Target: a putative SPP1-family phage head-tail adaptor from Bacillota.

Target sequence: MRHNQVIYLITTTIQEDEIGNQIPVETERKVYANEFSVSSNEYYNAALSGLRPAKMFEIYSFEYQGEGKLKHNDITYRIIRTESRGEKTRLTCERVAADG

Starting antibody Fv, numbered sequentially along each chain: VH: QVQLVQSGAEVKKPGASVKVSCKASGYTFANYYMHWVRQAPGQGLEWMGYIHPKYGVTKYNEKFKGKATMTSDTSASTAYMELSSLRSDDTAVYYCARLDPYTLSLDYWGQGTTVTVSS VL: DIVMTQSPSTLSASVGDRVTITCKASQSINKNLAWYQQKPGKAPKLLISDATNLQSGVPSRFSGSGSGTEFTLTISSLQPDDFATYFCQQDYSLPLTFGQGTKLEIK

Modelled complex:
Amino acid sequence: MRHNQVIYLITTTIQEDEIGNQIPVETERKVYANEFSVSSNEYYNAALSGLRPAKMFEIYSFEYQGEGKLKHNDITYRIIRTESRGEKTRLTCERVAADG
Amino acid sequence: QVQLVQSGAEVKKPGASVKVSCKASGYTFANYYMHWVRQAPGQGLEWMGYIHPKYGVTKYNEKFKGKATMTSDTSASTAYMELSSLRSDDTAVYYCARLDPYTLSLDYWGQGTTVTVSS
Amino acid sequence: DIVMTQSPSTLSASVGDRVTITCKASQSINKNLAWYQQKPGKAPKLLISDATNLQSGVPSRFSGSGSGTEFTLTISSLQPDDFATYFCQQDYSLPLTFGQGTKLEIK
């Protein structure tokens, strides 16, 4: 694989502001990944469920901690499917829509 | 306090091998990638690869595949890099450096190990 | 591989000067760039991560800017302690690559 790139796995935690309100805070963790295109079969199967996968990434399985979002090239993706393949885990992602 | 302490300078003849060590303290060694970077005399910095000590996964810059072998011993909190079949152009300072995924950078470096290969 | 090109190779300046060092990437790396300072006989020291984020303990006279392909490191008022060689480094993709360095000499 020649797509040795970096993605950011996004974790949301709850923190308090200066007056005690609970607010969500996103933190990012850098991991090494290979990028893949979504195959036609994967796209059609996801579309039947109303999903629009745009990218797939493959990471070391030990790096995935159940995150629901990731960032790559300043584009935020929602992780819609995960598949463990032994020491690698494949993440199927759709782009987070800015307008809906 | 995070520290990376490397083994001392080495002088080797062509064809020999050398194993550089990098002992970590002040953090959980097993949980952080360790990178290796070299600096030839009068030149810039060149990334050689990494190891994840807990899982043993490695990645090498293609230039150093077959030249460098990266290993670790988590019970000793020590990373190793072995260079084989040394040539004069392997003369350089070799650094270990820790990756912090939250700062996204090589945030702590060893002091460097000078390897000199001469006839 | 992403090529990182620094300019100038050598820079001479006086204490109190504003100094700017430039780093250019051969392709967009977004903000995935770090700056390091290296003094003679010492290991590199991380100054800035993600193009603009100053590391703890680094003096505020250091700042970074840029995104995409062009980046700058600025020292707003040069101090004697700032004599060193400076490197940029991309962490956008493997292999990680460094600029060739800028040697800052203080008059």

Every structure and every effect on binding described here was computed by a prediction model, and none was measured.

VH Y50->V, in CDR-H2, was expected to be a weaker binder than the starting design, which remained the reference. The tyrosine had rested against target Y32. With the smaller valine, the model could not place the antibody reliably, so there were no new contacts to explain the decline.

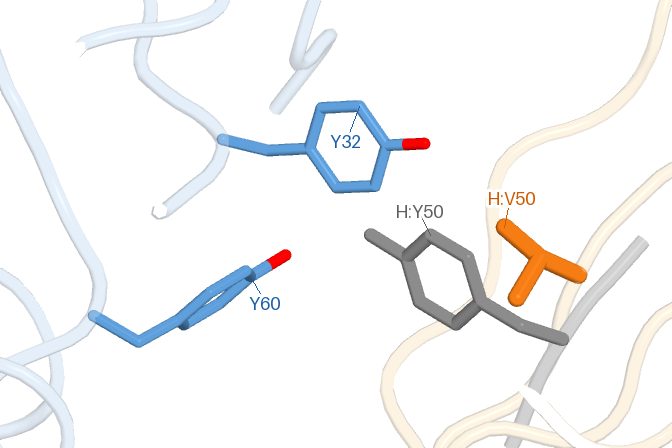
VH Y50->V, with the old side chain in gray, the new one in orange and target Y32 and Y60 in blue. These views use one predicted model apiece and draw its polar contacts as dashes; a bond that most other predictions lack is treated as absent in the text.

VH L104->K, in CDR-H3, was more likely to bind, by the model, and became the reference. Lysine kept the leucine's contacts with target Y8 and K30, adding a salt bridge to target E28 and a backbone hydrogen bond to target K30. Its long stem and charged tip seemed to suit this site, despite the like charge of target K71 nearby. Elsewhere, target R2 paired with VH E62 but also lay near VH K59, and VL Y92 lost its backbone hydrogen bond with target V6.

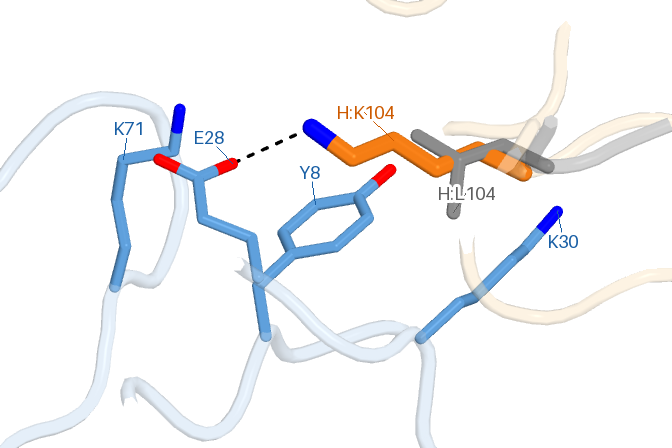
VH L104->K among target Y8, E28, K30 and K71.

With VH H52->Y, the design was expected to be a much weaker binder, and the histidine stayed. This CDR-H2 residue had lain against target F62. The larger ring may not have fitted there, but the predicted complex was too uncertain to tell.

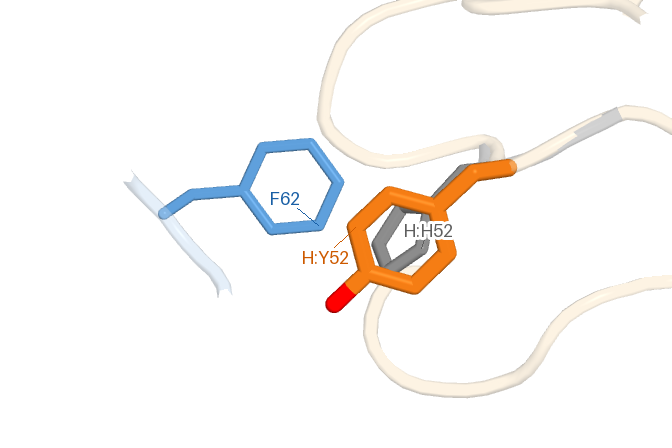
VH H52->Y superimposed on the reference pose, beside target F62.

VH K104->Y + VL T52->N was far less likely to bind, by the model, and was dropped. No dependable binding arrangement emerged. Tyrosine could not form the lysine's salt bridge with target E28 and may have been too bulky beside target Y8 and K30. VL T52, in CDR-L2, had made no lasting contact, but its share of the effect was not isolated.

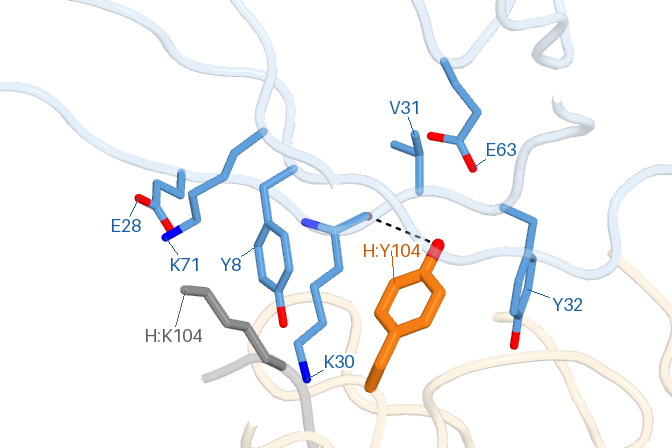
VH K104->Y with target Y8, E28, K30, V31, Y32, E63 and K71.

VH P101->Q, in CDR-H3, was expected to be a stronger binder and joined VH K104 in the reference. Like proline, glutamine lay against target R29 and K30 and made a backbone-to-backbone hydrogen bond with the latter. Its amide added hydrogen bonds to target E63 and the target K30 backbone, which proline's ring cannot offer and which probably explained the gain. VH Y50 also gained a hydrogen bond to target Y60, while both charge interactions with target R2 disappeared.

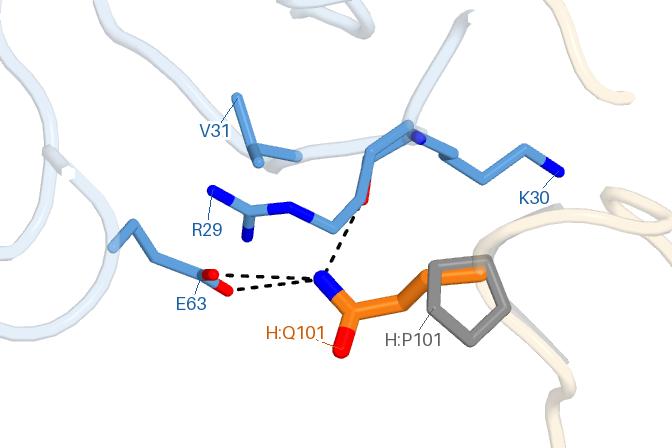
VH P101->Q next to target R29, K30, V31 and E63.

By the model, VH Q101->I was much less likely to bind, so glutamine was retained. The design had no reliable placement on the target. Isoleucine cannot make the amide's hydrogen bonds to target K30 and E63, which supported the inference that this site favored a polar side chain.

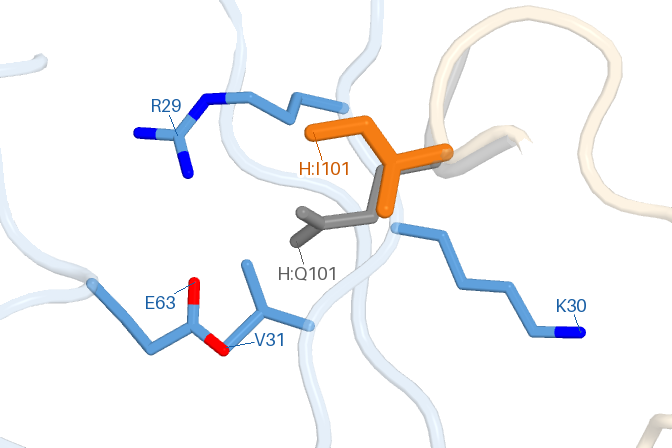
VH Q101->I next to target R29, K30, V31 and E63.

VH L99->I, in CDR-H3, was expected to be a weaker binder and was not kept. Leucine had touched target K30 and Y32, whereas isoleucine held no consistent contact. VH Q101 also lost its contact with target R29 and its hydrogen bonds to the target K30 backbone, which bonded to VH Y102 and K104 instead. Branching closer to the main chain may have shifted the loop.

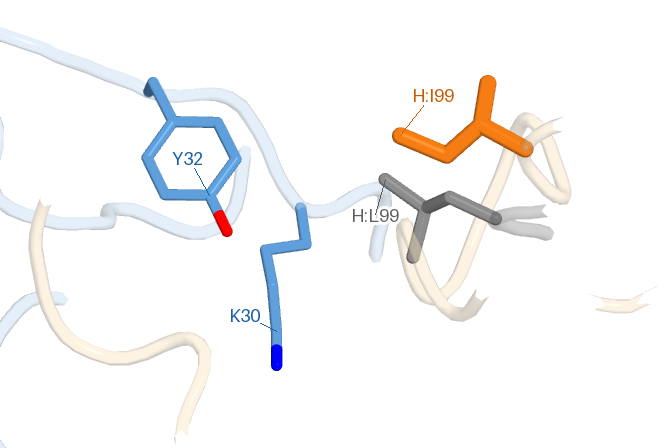
VH L99->I near target K30 and Y32.

The model made VH Y33->L + VH V57->I far less likely to bind, and the reference stood. VH Y33, in CDR-H1, had contacted target Y32 and hydrogen-bonded to target E63, while VH V57, in CDR-H2, had sat against target Y60 and F62. Losing the tyrosine hydroxyl was a plausible cause, but with paired mutations and an uncertain structure, neither could be singled out.

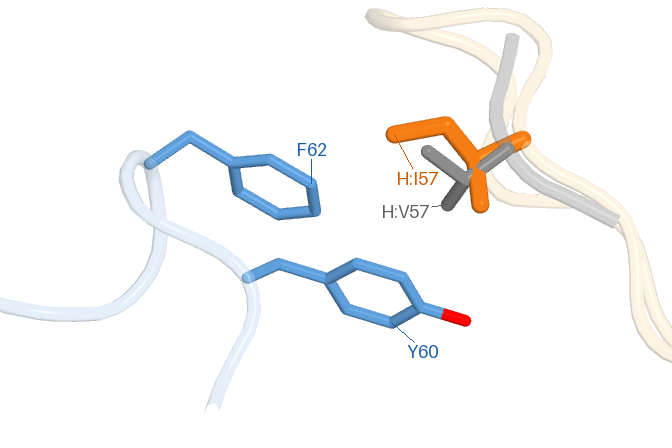
VH V57->I overlaid on the reference pose, with target Y60 and F62.

VH L99->I + VL S93->R was expected to be a weaker binder and was set aside. In CDR-L3, serine had only grazed target N4 and V6, and arginine now lay against target Q5. Isoleucine again lost the leucine's contacts and loosened VH Q101 from target R29 and K30, and VH V57 left target F62. The added arginine contact apparently did not compensate.

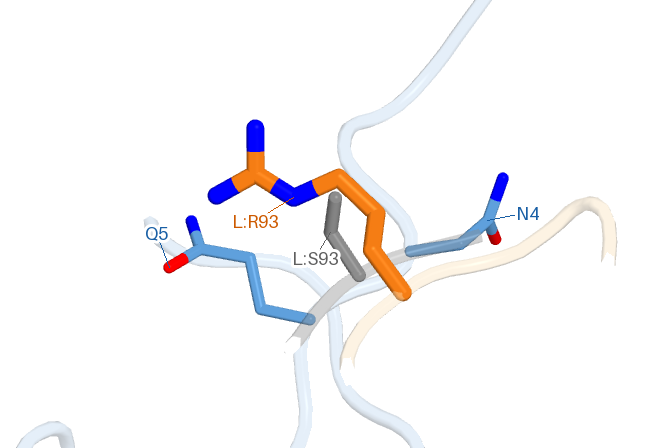
VL S93->R beside target N4 and Q5.

For VH Y50->L + VL D91->T, the prediction was a much weaker binder with no trustworthy pose, and neither mutation was kept. VH Y50 had contacted target Y32 and Y60, and VL D91, in CDR-L3, had formed a salt bridge with target K30. Neutral threonine could not replace that charge pairing, a possible contributor that was not tested alone.

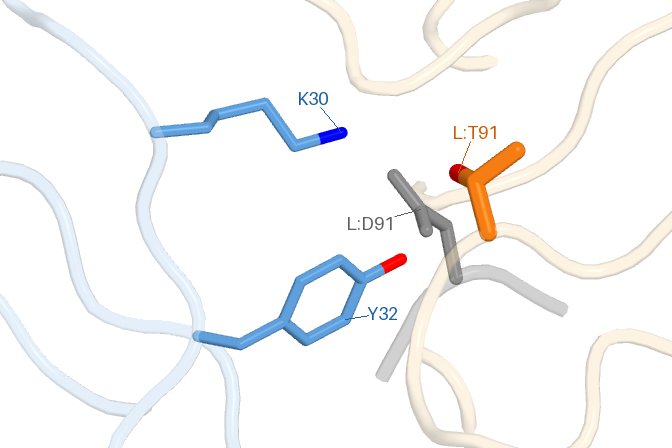
VL D91->T with target K30 and Y32.

VL N30->K + VL L94->T was far less likely to bind, by the model, and was discarded. In CDR-L1, lysine touched target N73 and D74 but lacked the asparagine's hydrogen bond to target N73. In CDR-L3, threonine kept the backbone pairing with target N4 and added a hydrogen bond there, but lost the leucine's contact with target Y32. The bond from VH Y50 to target Y60 also went. These losses seemed to outweigh the new contacts.

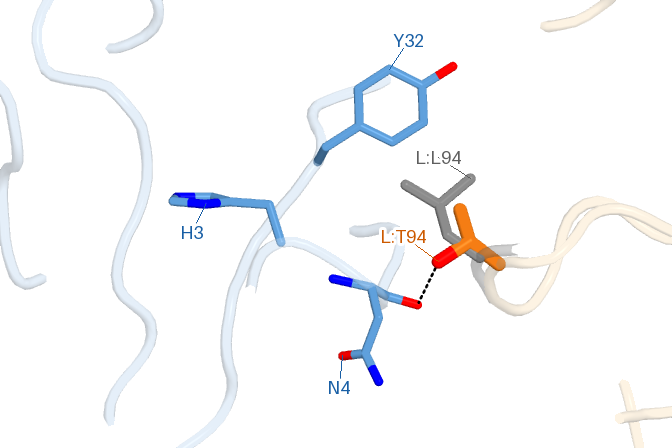
VL L94->T with target H3, N4 and Y32.

VH Y102->R + VL D91->H was expected to be a much weaker binder, leaving the reference unchanged. The model found no convincing complex. In CDR-H3, the tyrosine had lain along target T27 and R29, where arginine could meet repulsion, and histidine removed the acidic partner of target K30. Either change might have suited this basic stretch poorly.

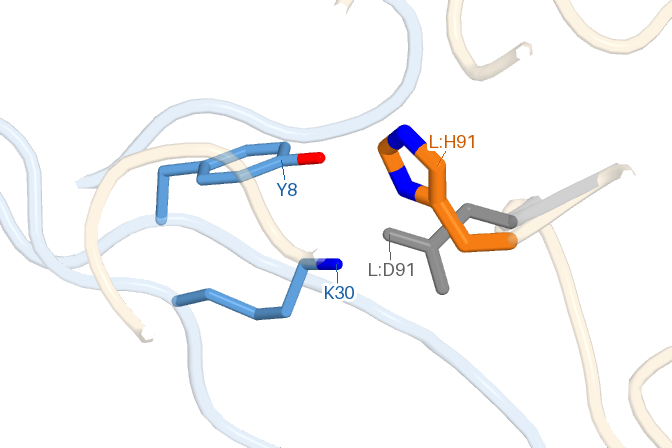
VL D91->H placed on the reference pose, near target Y8 and K30.

VH Y55->W + VH K104->M was about as likely to bind as the reference, by the model, and was not adopted. Tryptophan in CDR-H2 met target F62 as tyrosine had. Methionine traded the salt bridge for plain contact with target E28, keeping the contacts with target Y8 and K30 and the backbone hydrogen bond. VL N30 lost its hydrogen bond to target N73 and touched target D74. Unless the mutations offset each other, a long, unbranched side chain may have mattered more than charge at VH 104.

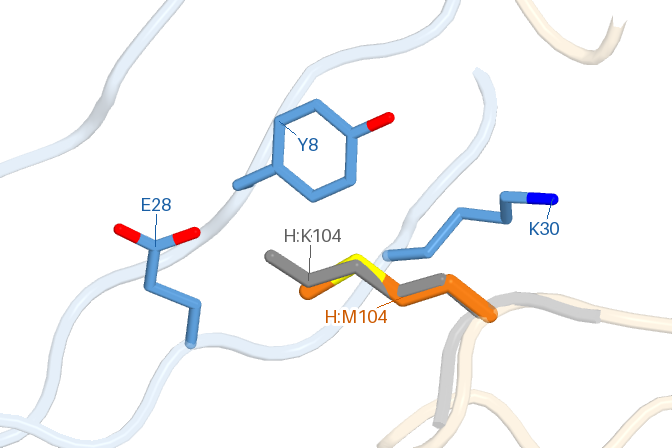
VH K104->M among target Y8, E28 and K30.

VH Y50->E + VH S105->N was expected to be a stronger binder, and both mutations entered the reference. Glutamate made no persistent contact where tyrosine had met target Y32 and Y60. In CDR-H3, asparagine just brushed target K30, where serine had made no steady contact. Target Y32 also lost its contacts with VH Y33, H35 and L99 but gained a hydrogen bond from the VL D91 backbone, and VL Y92 regained its backbone pairing with target V6. Better seating against CDR-L3 was one possible reading, but the mutated residues' own contacts did not explain the gain, and neither could be credited alone.

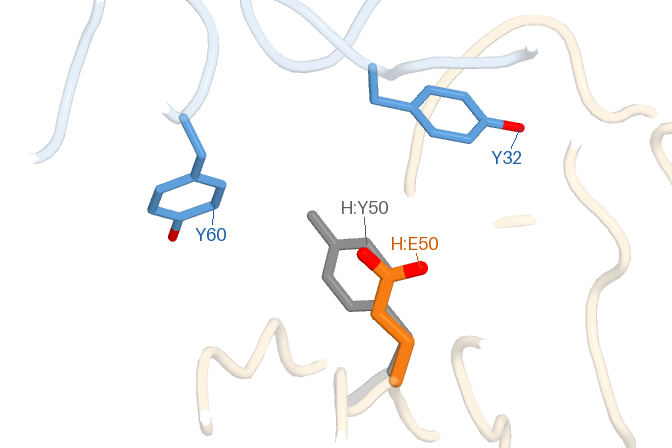
VH Y50->E with target Y32 and Y60.

According to the model, VH L99->I + VH Y102->R was much less likely to bind, and it was dropped. Isoleucine lost what had become only a faint contact with target K30. Arginine made a backbone hydrogen bond with that residue but gave up the tyrosine's contacts with target E28 and R29, and VL D91 no longer nestled against target K30. Together, the mutations appeared to weaken the fit along this strand.

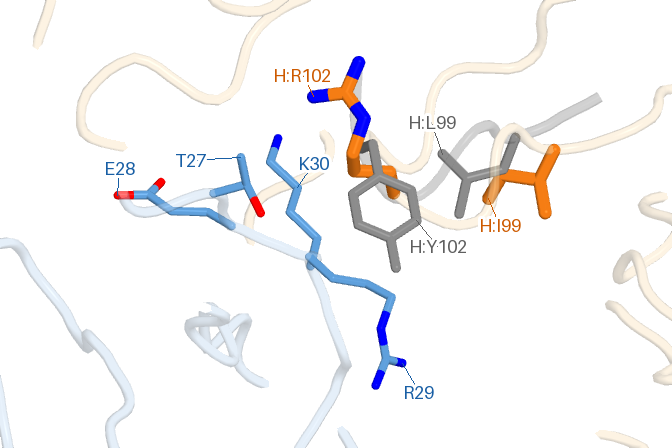
VH L99->I + VH Y102->R along target T27, E28, R29 and K30.

A much weaker binder was expected from VH Y55->N + VL L94->W, so the reference stood. Asparagine still touched target F62. Tryptophan kept the leucine's contacts with target N4 and Y32 and reached target H3, but the backbone pairing with target N4 was lost, as was a hydrogen bond from VH K59 to the same residue. The bulky ring may have pushed the backbones apart, although the smaller side chain at VH 55 could also have contributed.

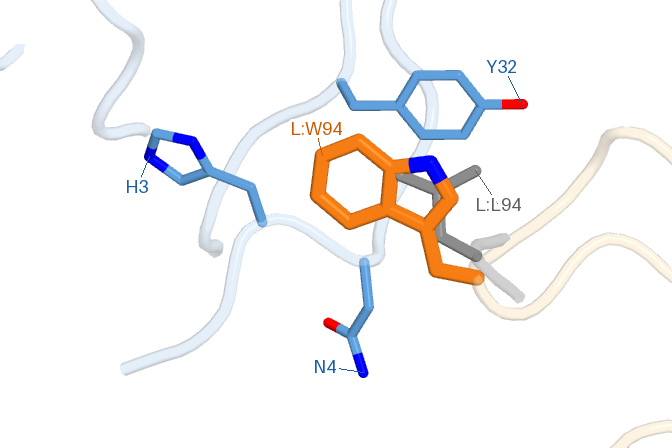
VL L94->W with target H3, N4 and Y32.

VL L96->Y, in CDR-L3, was far less likely to bind, by the model, and was not kept. Leucine had scarcely reached target Y32, whereas tyrosine pressed against it and formed a hydrogen bond. VL N32 and D50 gained polar contacts with target K30. However, VH K104 left target Y8 and E28 for target Y32, and VH Q101 lost its bond to target E63. The local gain seemed to come at the expense of CDR-H3.

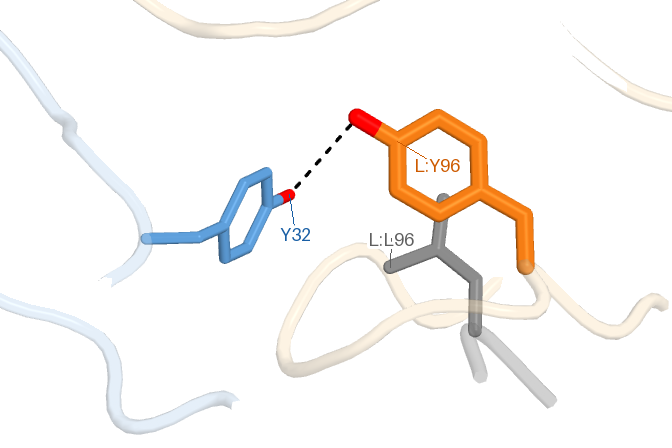
VL L96->Y beside target Y32.

The best design overall carried VH Y50->E + VH P101->Q + VH L104->K + VH S105->N. It was expected to be a much stronger binder than the starting Fv, and its interface was predicted with confidence.

Final sequence: VH: QVQLVQSGAEVKKPGASVKVSCKASGYTFANYYMHWVRQAPGQGLEWMGEIHPKYGVTKYNEKFKGKATMTSDTSASTAYMELSSLRSDDTAVYYCARLDQYTKNLDYWGQGTTVTVSS VL: DIVMTQSPSTLSASVGDRVTITCKASQSINKNLAWYQQKPGKAPKLLISDATNLQSGVPSRFSGSGSGTEFTLTISSLQPDDFATYFCQQDYSLPLTFGQGTKLEIK

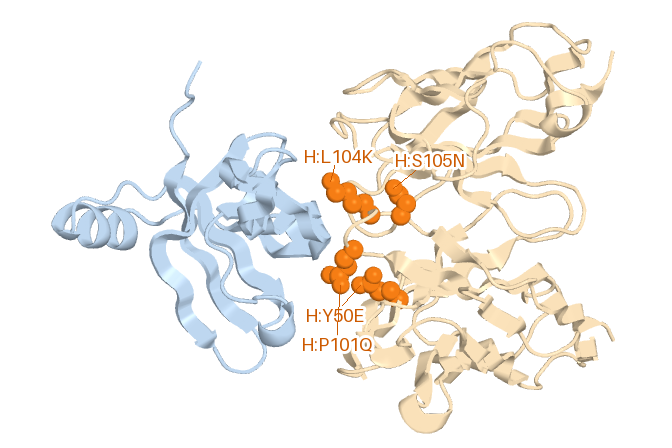
The whole final complex, with the target in pale blue, the binder in pale orange and the side chains that differ from the start as orange spheres.

The predictions favored a binder that engaged the target strand from E28 to Y32 through both backbone and side chains. The clearest preferences were glutamine at VH 101, linking the target K30 backbone to target E63, and a long, flexible residue at VH 104, between target Y8, E28 and K30. Lysine served there, and methionine appeared tolerated. Leucine was preferred to isoleucine at VH 99, while VH E50 and N105 were supported only as a pair.

Around that core, the model favored keeping VH H52, Y55 and V57 against target F62, a hydrogen-bond donor at VH 33 for target E63, an aromatic at VH 102 along target R29, and an acid at VL 91 for target K30. VL Y92 and L94 supplied backbone pairing with target V6 and N4, and the amide of VL N30 bonded to target N73. Most of these preferences rested on paired mutations or contacts alone, and so were less certain.

The changes to avoid, by these predictions, were tyrosine at VH 52 or VL 96 and isoleucine at VH 99 or 101, and possibly also large rings at VH 104 or VL 94 and added positive charge facing target R29. An extra contact tended not to help when existing hydrogen bonds were lost with it.